# Designing a minibinder against phosphoglycolate phosphatase

Target, phosphoglycolate phosphatase from unclassified Paracoccaceae: MIRGLVFDKDGTLFDFKTTWNAWSAGLIRRFSNGDPDREAALAAAAHFDMARQSFLPSSPIIAGTNREAAEIFASVVTEHSVEELEDILMNATLDAPQAEVVPLADYFADLHARGFKTGVVTNDTEAGAMSHLRQARATKHLDFIAGFDSGYGAKPAPDPLLAFATRVGLAPAQIAMVGDSTHDLVSAKRAGMYRIGVLTGMADYDDLAPYADVVLPHIGHIVGHLQNIQND

Starting binder, with 79 residues and three helices: MTELERLLFEALRLRDRLFDLLYEQSQRDEPDPEIEARLDRAFRRFEEVIEATARVPGGEAFAAIFREHYQALQRQRRR

Folding the sequences together gives this model.
């Protein structure tokens, strides 16, 4: 019976592919400074659809440089130099929230209420993982958070997953590793854990299926899956 | 797929390959020259992709993250 869940961060808890679009919408809103005419002008200049939060294929920004993007925004936001806007563009994503695959605070609270032990093991730094998880308000019920620099090694070594198992007092056979890459699933196999692939990263089903016990659309399907395999 | 998405995909693949190669080398009693050559090539390609990522709009924050990973992986390699 699975009693523990350990998750990768990028592509598993956070949607890596859509974060840039959400960041761009936030930036346009920030530069508009509450002025809807400026917001419309910025979105038009960028060829960005605010309602869909995506660039149109015609966008001059998609294939251009940071400098070119700054020049476009400077045509509307005249209180900043092109150099200032370029610096802002280069640094603004450092503080931006990552796009959550599901509402993570509620998700981990529900897992906790169901009696699961939970952890995050990422090949990002521990500080980066903590920053992203805190912004999502997801740290309250996490029993373990480790980056590659936490002192437990890095995936594909099993060591950081086994560190989670030790921390929460579970045998590896009682734990599922959840990840979006073969790297996560290889680490889980080496640790003797159940292997759940998810499709919210860059890998597709055919990439993951040979390495996984199951491949699910996203982490929201995990509880239902576990209930099914325990009843069947 | 946007240019940024392609670069991020390639950066993630290269980072994963570096972790794989470092793990394989850690399992040897002595450094394997073939693994070292693969590490050299993967590190060079990773650096190239990171800098290309920095040059596209929205890429600098991701490039900064991967530069940190690059440096930490190089330190791990030297141990």
């Amino acid at each position: 019976m699975i009693r523990g869940l350990v998750f990768d961060k990028d592509g598993t808890l956070f949607d890596f592919k859509t974060t840039w679009n959400a960041w761009s919408a936030g930036l346009i809103r920030r530069f508009s400074n509450g002025d809807p005419d400026r917001e419309a002008a910025l979105a038009a200049a960028a060829h960005f659809d605010m309602a869909r939060q995506s660039f149109l294929p015609s966008s001059p920004i998609i294939a251009g440089t940071n400098r070119e993007a700054a020049e476009i925004f400077a045509s509307v936001v005249t209180e900043h130099s092109v150099e200032e806007l370029e610096d802002i563009l280069m640094n603004a994503t450092l503080d931006a929230p990552q796009a959550e695959v599901v509402p993570l605070a509620d998700y981990f609270a529900d897992l906790h209420a169901r009696g699961f032990k939970t952890g995050v093991v990422t090949n990002d730094t521990e500080a980066g993982a903590m920053s992203h998880l805190r912004q999502a308000r997801a740290t309250k019920h996490l029993d373990f958070i480790a980056g590659f620099d936490s002192g437990y090694g890095a995936k594909p070594a099993p060591d950081p997953l086994l560190a989670f198992a030790t921390r929460v007092g579970l045998a590896p056979a009682q734990i599922a590793m959840v990840g979006d890459s073969t790297h996560d699933l290889v680490s889980a196999k080496r640790a003797g854990m159940y292997r759940i692939g998810v499709l919210t990263g860059m890998a597709d089903y055919d990439d993951l299926a040979p390495y996984a016990d199951v491949v699910l659309p996203h982490i929201g399907h995990i509880v239902g899956h576990l209930q099914n395999i325990q009843n069947d | 797929m946007t240019e940024l998405e392609r670069l991020l995909f390639e950066a993630l693949r290269l980072r994963d390959r570096l972790f794989d190669l470092l793990y394989e080398q850690s399992q040897r009693d002595e450094p394997d020259p073939e693994i070292e050559a693969r590490l050299d090539r993967a590190f060079r390609r990773f650096e190239e992709v990171i800098e290309a990522t920095a040059r596209v709009p929205g890429g600098e924050a991701f490039a900064a993250i991967f530069r940190e990973h690059y440096q930490a992986l190089q330190r791990q390699r030297r141990r």

The target site mixes nonpolar residues, including Phe16, Trp20, Leu94 and Phe148, with polar ones such as Asp10, Asn123, Asp124 and His183. All structures and binding outcomes here are computed predictions, not measurements. Mutations are always in the binder, which starts without a reliable placement on the target.

## Mutant 1

With no established contacts, what follows from changing leucine 8 to glutamate, phenylalanine 19 to leucine, leucine 22 to asparagine and histidine 69 to isoleucine?

Result: The mutant is predicted to bind worse. Its placement stays uncertain, so contacts cannot explain why.

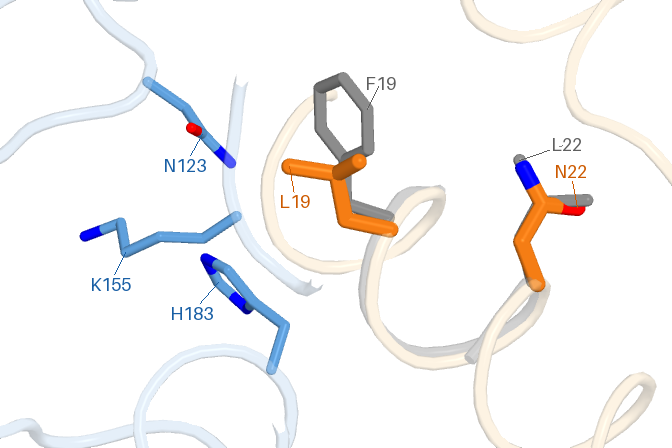
Phenylalanine 19 to leucine and leucine 22 to asparagine (old side chains gray, new orange), with target Asn123, Lys155 and His183 (blue). In every panel, a dashed line is a polar contact in that particular model; a bond that most other predictions lack is treated as absent in the text.

## Mutant 2

How does the unplaced starting binder respond to proline 57 to alanine and isoleucine 65 to glutamine?

Result: The pair is predicted to be harmful, again with no dependable contacts to interpret.

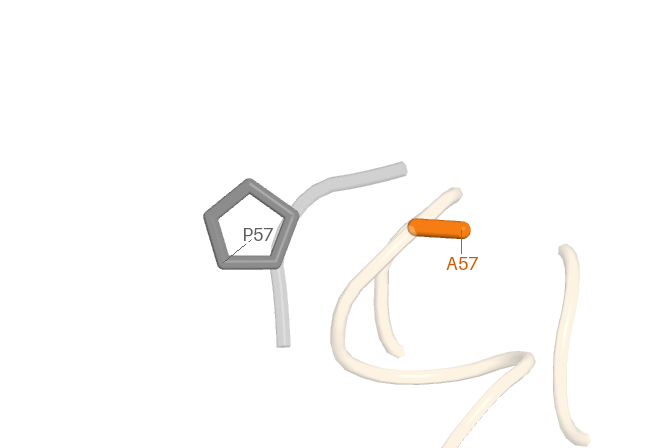
Proline 57 to alanine, with no target residue near enough to draw.

## Mutant 3

What about aspartate 20 to alanine in helix 1 and glutamate 60 to proline in helix 3, neither with known contacts?

Result: The modelled interface improves, making this the best design so far. Ala20 rests against target Pro156, and Pro60 against target Asn66 and Met90. Shedding negative charges may suit these uncharged partners, though neither mutation is tested alone.

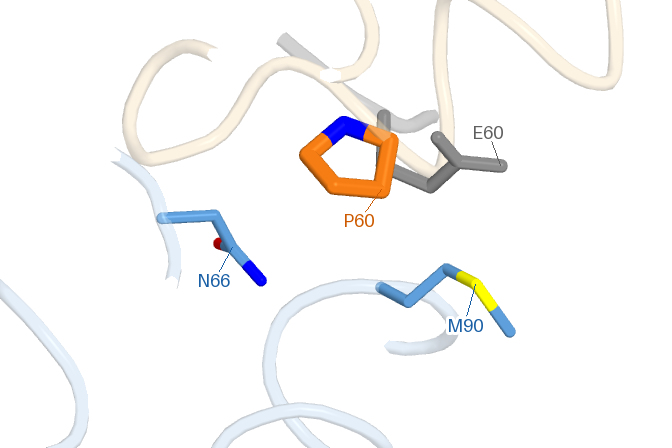
Glutamate 60 to proline, with target Asn66 and Met90.

## Mutant 4

Binder Leu4 lies against target Trp20, while Arg55 grazes target Gly64, Thr65 and Asn66. What do leucine 4 to tryptophan and arginine 55 to serine do?

Result: They are predicted to be harmless but bring no gain, and are not kept. Both positions retain their partners, suggesting some tolerance for size.

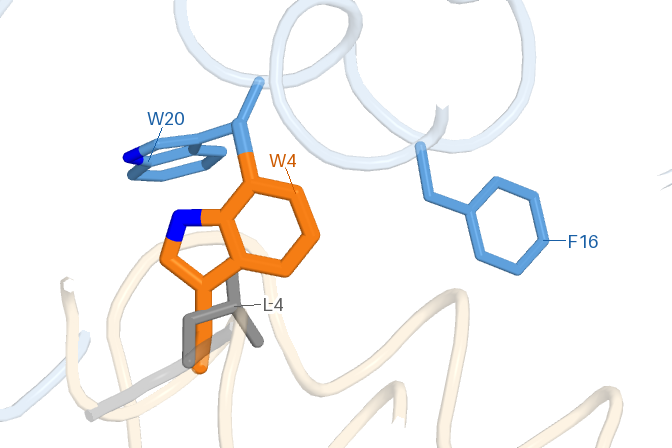
Leucine 4 to tryptophan, with target Phe16 and Trp20.

## Mutant 5

Binder Arg15 hydrogen-bonds to the target's Asn123 backbone, while Phe62 has no steady partner. How do arginine 15 to threonine and phenylalanine 62 to aspartate fare?

Result: The modelled interface deteriorates sharply, leaving no reliable placement. Threonine may be too short for that bond, and aspartate may disturb the binder's own packing.

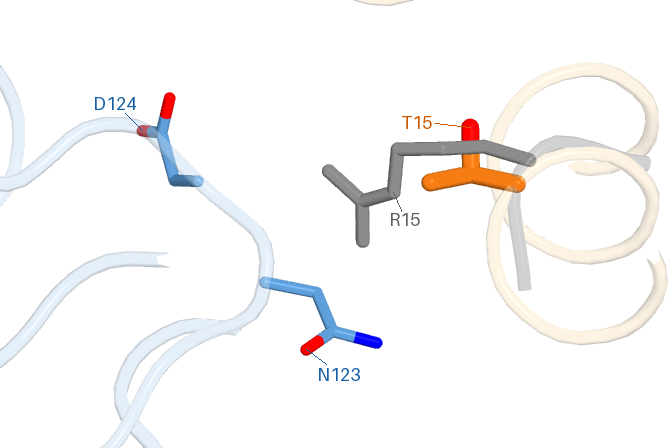
Arginine 15 to threonine, with target Asn123 and Asp124.

## Mutant 6

Binder Phe19, in helix 1, nestles against target Asn123, Phe148 and Ala154. What is the effect of phenylalanine 19 to tyrosine?

Result: It is predicted to diminish binding greatly, and the pose becomes uncertain. There may be no room for the added hydroxyl.

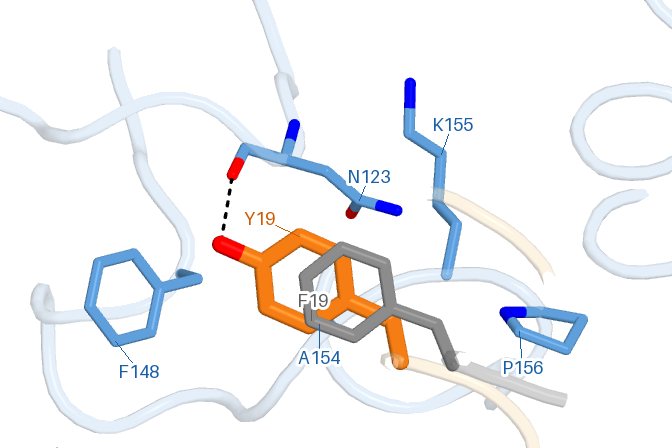
Phenylalanine 19 to tyrosine, with target Asn123, Phe148, Ala154, Lys155 and Pro156.

## Mutant 7

Binder Glu3 brushes target Ile62, Arg15 bonds to target Asn123, and Asp16 to target Asn123 and His183. What comes of glutamate 3 to arginine, arginine 15 to glutamine and aspartate 16 to asparagine?

Result: The mutant is predicted to bind far worse and has no settled position. Charge at positions 15 and 16 may matter, but the effects cannot be separated.

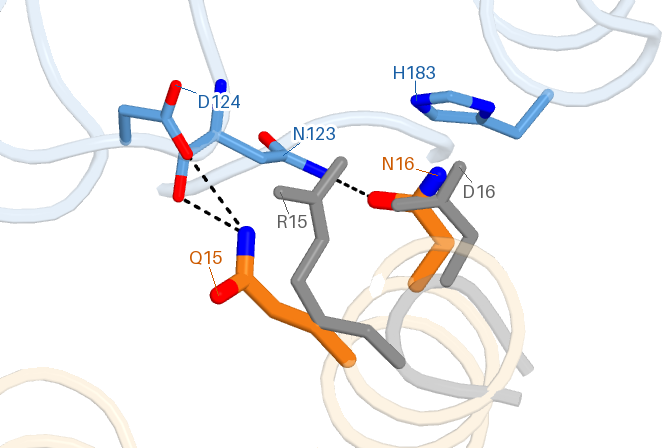
Aspartate 16 to asparagine and arginine 15 to glutamine, with target Asn123, Asp124 and His183.

## Mutant 8

What does phenylalanine 19 to leucine do alone, replacing the ring beside target Asn123, Phe148 and Ala154?

Result: It is predicted to be very harmful, with no clear docking. Leucine's forked shape may fit poorly where the flat ring lies.

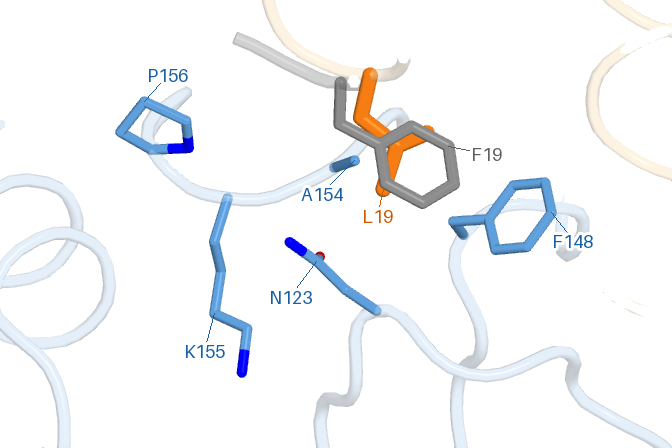
Phenylalanine 19 to leucine, with target Asn123, Phe148 and Ala154.

## Mutant 9

How does phenylalanine 19 to isoleucine fare against the same target patch?

Result: This mutant is also predicted to bind far worse and cannot be placed reliably. Hydrophobicity alone seems insufficient here.

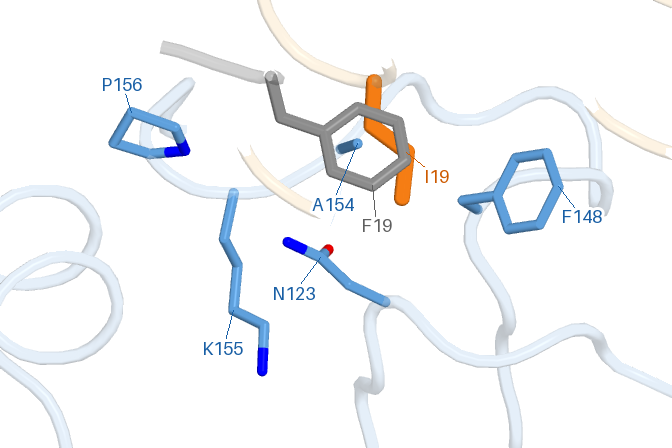
Phenylalanine 19 to isoleucine, with target Asn123, Phe148 and Ala154.

## Mutant 10

Binder Phe9 touches target Phe16, Lys17 and Met202; Asp16 and Phe19 share target Asn123; Pro60 meets target Asn66 and Met90. What follows from phenylalanine 9 to glutamine, aspartate 16 to leucine, phenylalanine 19 to leucine and proline 60 to glutamate?

Result: The modelled interface deteriorates severely and loses its defined pose. Leu19 could account for this alone, so little is learned about the others.

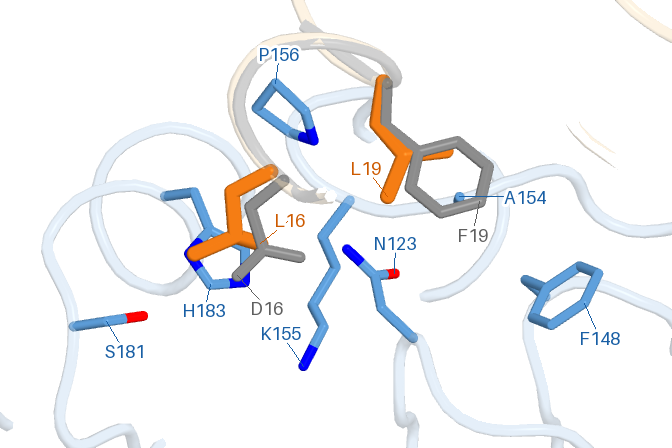
Aspartate 16 and phenylalanine 19 to leucine, with target Asn123, Phe148 and His183.

## Mutant 11

Binder Tyr23 covers target Ala157, Pro158 and Arg190, Ile65 touches target Leu94, and Glu24 lacks a steady partner. What about tyrosine 23 to isoleucine, glutamate 24 to asparagine and isoleucine 65 to leucine?

Result: Together they are predicted to diminish binding greatly. No trustworthy pose remains, perhaps because tyrosine's broad surface is gone.

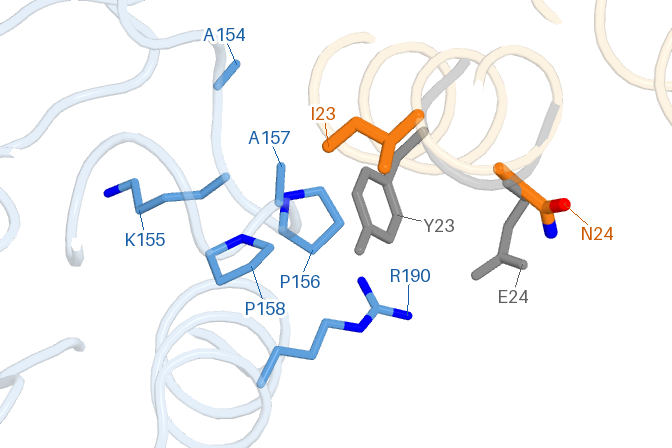
Tyrosine 23 to isoleucine and glutamate 24 to asparagine, with target Ala157, Pro158 and Arg190.

## Mutant 12

Binder Arg55 skims target residues 64 to 66, while loop residue Pro57 presses on that stretch and on target Ile61 and Ala69. What do arginine 55 to histidine and proline 57 to isoleucine do?

Result: The modelled interface holds about level, and neither is kept. His55 grazes target Asn66, and Ile57 meets target Asn66 and Leu89, so gained contacts may offset lost ones.

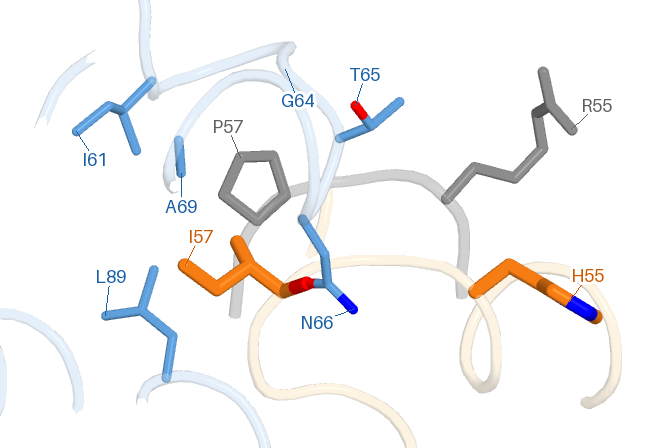
Proline 57 to isoleucine and arginine 55 to histidine, with target Gly64, Asn66 and Leu89.

## Mutant 13

What happens with arginine 15 to histidine alone, replacing the side chain bonded to the target's Asn123 backbone?

Result: It is predicted to be very harmful, and placement becomes unreliable. Arginine's reach, positive charge or both probably matter beside target Asp124.

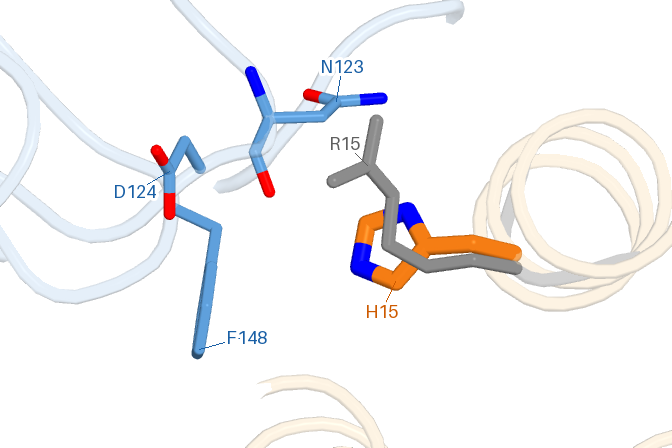
Arginine 15 to histidine, with target Asn123, Asp124 and Phe148.

## Mutant 14

Binder His69, in helix 3, leans on target Phe148. How does histidine 69 to asparagine fare?

Result: The mutant is predicted to bind worse. Asn69 only brushes target Asn123, Asp124, Thr125 and Phe148, apparently giving up ring packing without a compensating bond in this setting.

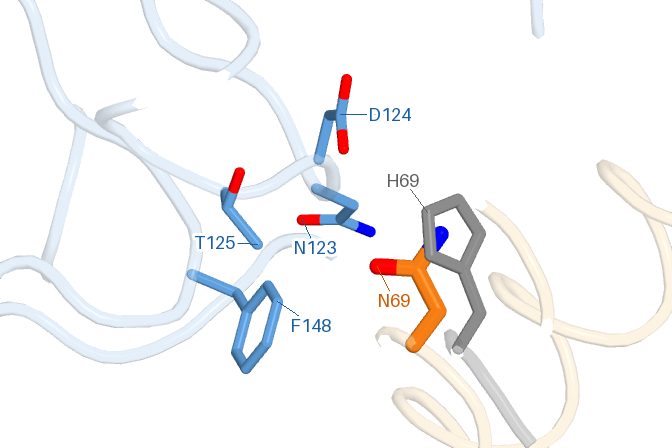
Histidine 69 to asparagine, with target Asn123, Asp124, Thr125 and Phe148.

## Mutant 15

Binder Ile65 sits against target Leu94. What does isoleucine 65 to glutamine do by itself?

Result: It is predicted to boost binding and joins the best design so far. Gln65 still touches Leu94 and hydrogen-bonds to target Asp124, probably suiting a border between nonpolar and charged surfaces. Mutant 2 carried it too, but in a different background.

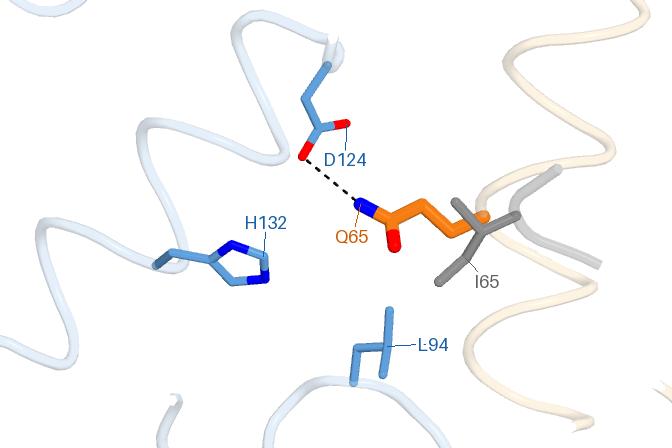
Isoleucine 65 to glutamine, with target Leu94, Asp124 and His132.

## Mutant 16

Binder Asp16 bonds to target Asn123 and His183, Val56 grazes target Asn66, and Phe62 now meets target Phe16. What comes of aspartate 16 to histidine, valine 56 to threonine and phenylalanine 62 to leucine?

Result: The modelled interface deteriorates greatly, with no dependable pose. Losing aspartate's hydrogen bonds is plausible as a cause, as is losing the ring at 62.

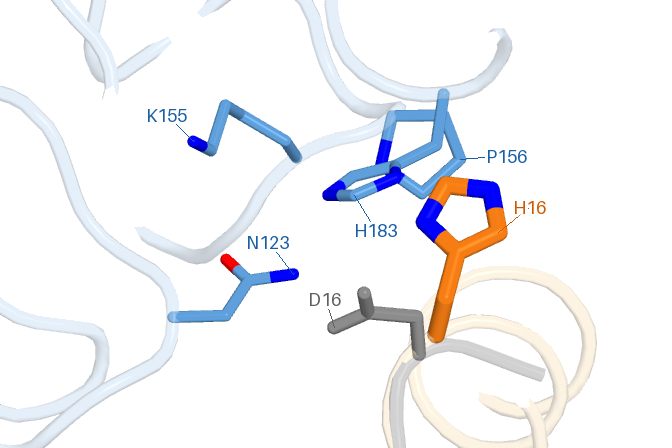
Aspartate 16 to histidine, with target Asn123, Lys155, Pro156 and His183.

## Mutant 17

Binder Phe9 touches target Phe16, Lys17 and Met202; Phe19, target Asn123, Phe148 and Ala154; Ala61, target Ala92 and Thr93. What about phenylalanine 9 to arginine, phenylalanine 19 to serine and alanine 61 to proline?

Result: The set is predicted to be helpful and is carried forward. Arg9 forms a salt bridge with target Asp207, Ser19 hydrogen-bonds to the target's Asn123 backbone, and Pro61 adds target Trp23 and Leu94. Binder Arg15 gains a salt bridge with target Asp10, and Tyr23 a hydrogen bond to target Asp159. Small, polar serine may fit where bulkier replacements do not, though its contribution is not isolated.

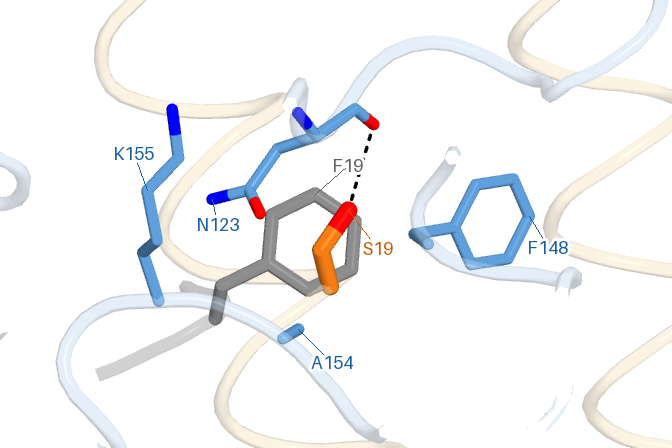
Phenylalanine 19 to serine, with target Asn123, Phe148, Ala154 and Lys155.

## Mutant 18

Binder Arg9 pairs with target Asp207, Pro57 lies around target Gly64, Pro61 meets target Trp23 and residues 92 to 94, and His69 touches target Asp124. What follows from arginine 9 to phenylalanine, proline 57 to alanine, proline 61 to alanine and histidine 69 to asparagine?

Result: The mutant is predicted to bind better, and all four are kept. Ala57 bonds backbone to backbone with target Gly64, perhaps through the amide hydrogen that proline lacks. Asn69 hydrogen-bonds to Asp124, unlike in mutant 14, suggesting that context matters. Phe9 touches target Met202 without the salt bridge, and Ala61 retains target Thr93 and Leu94. No single mutation can take the credit.

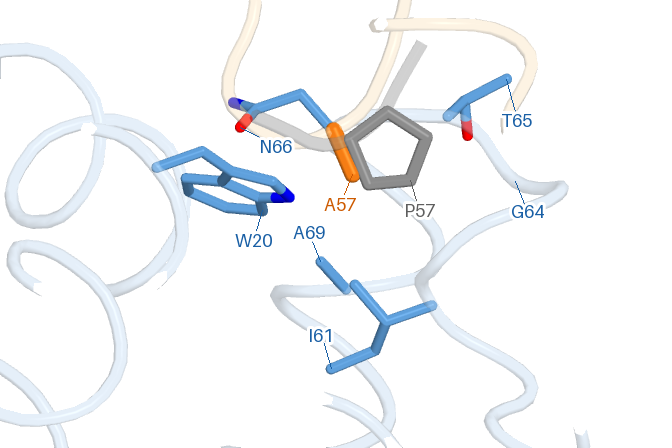
Proline 57 to alanine, with target Ile61, Gly64, Thr65 and Asn66.

## What the predictions favor

Mutant 18 is the best overall, predicted to bind far better than the start: MTELERLLFEALRLRDRLSALLYEQSQRDEPDPEIEARLDRAFRRFEEVIEATARVAGGPAFAAQFRENYQALQRQRRR

Its new residues are Ser19, Ala20, Ala57, Pro60, Gln65 and Asn69.

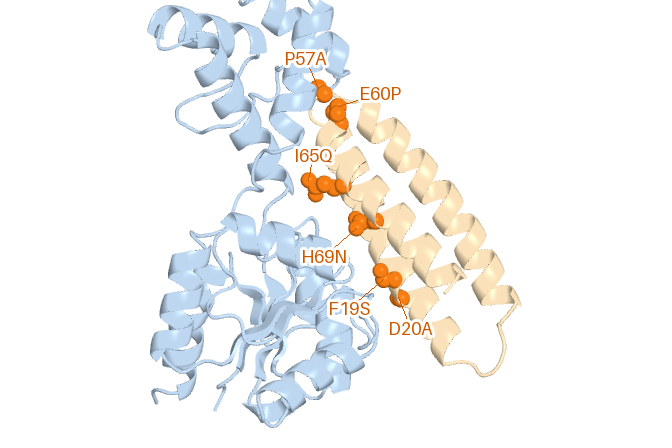
The final complex, with the target pale blue, the binder pale orange and side chains differing from the start as orange spheres.

On helix 1, the predictions favor a long, positive Arg15 beside target Asp10 and Asp124, Asp16 bonding to target His183, and Tyr23 bonding to target Asp159. Only Arg15 among these is tested alone. Position 19 accommodates phenylalanine or, alongside other mutations, a hydrogen-bonding serine. Nonpolar Leu4, Leu8 and Leu12 cover target Trp20 and Phe16.

Elsewhere they favor an available backbone amide at 57, uncharged Ala20 and Pro60, aromatic Phe62 against target Phe16, and amide side chains at 65 and 69. Gln65's bond to target Asp124 is not among the final contacts, however, and Asn69 is favored only in combination.

The predictions argue against shortening Arg15, against tyrosine, leucine or isoleucine at 19 and, less certainly, against replacing Asp16, Tyr23 or Phe62.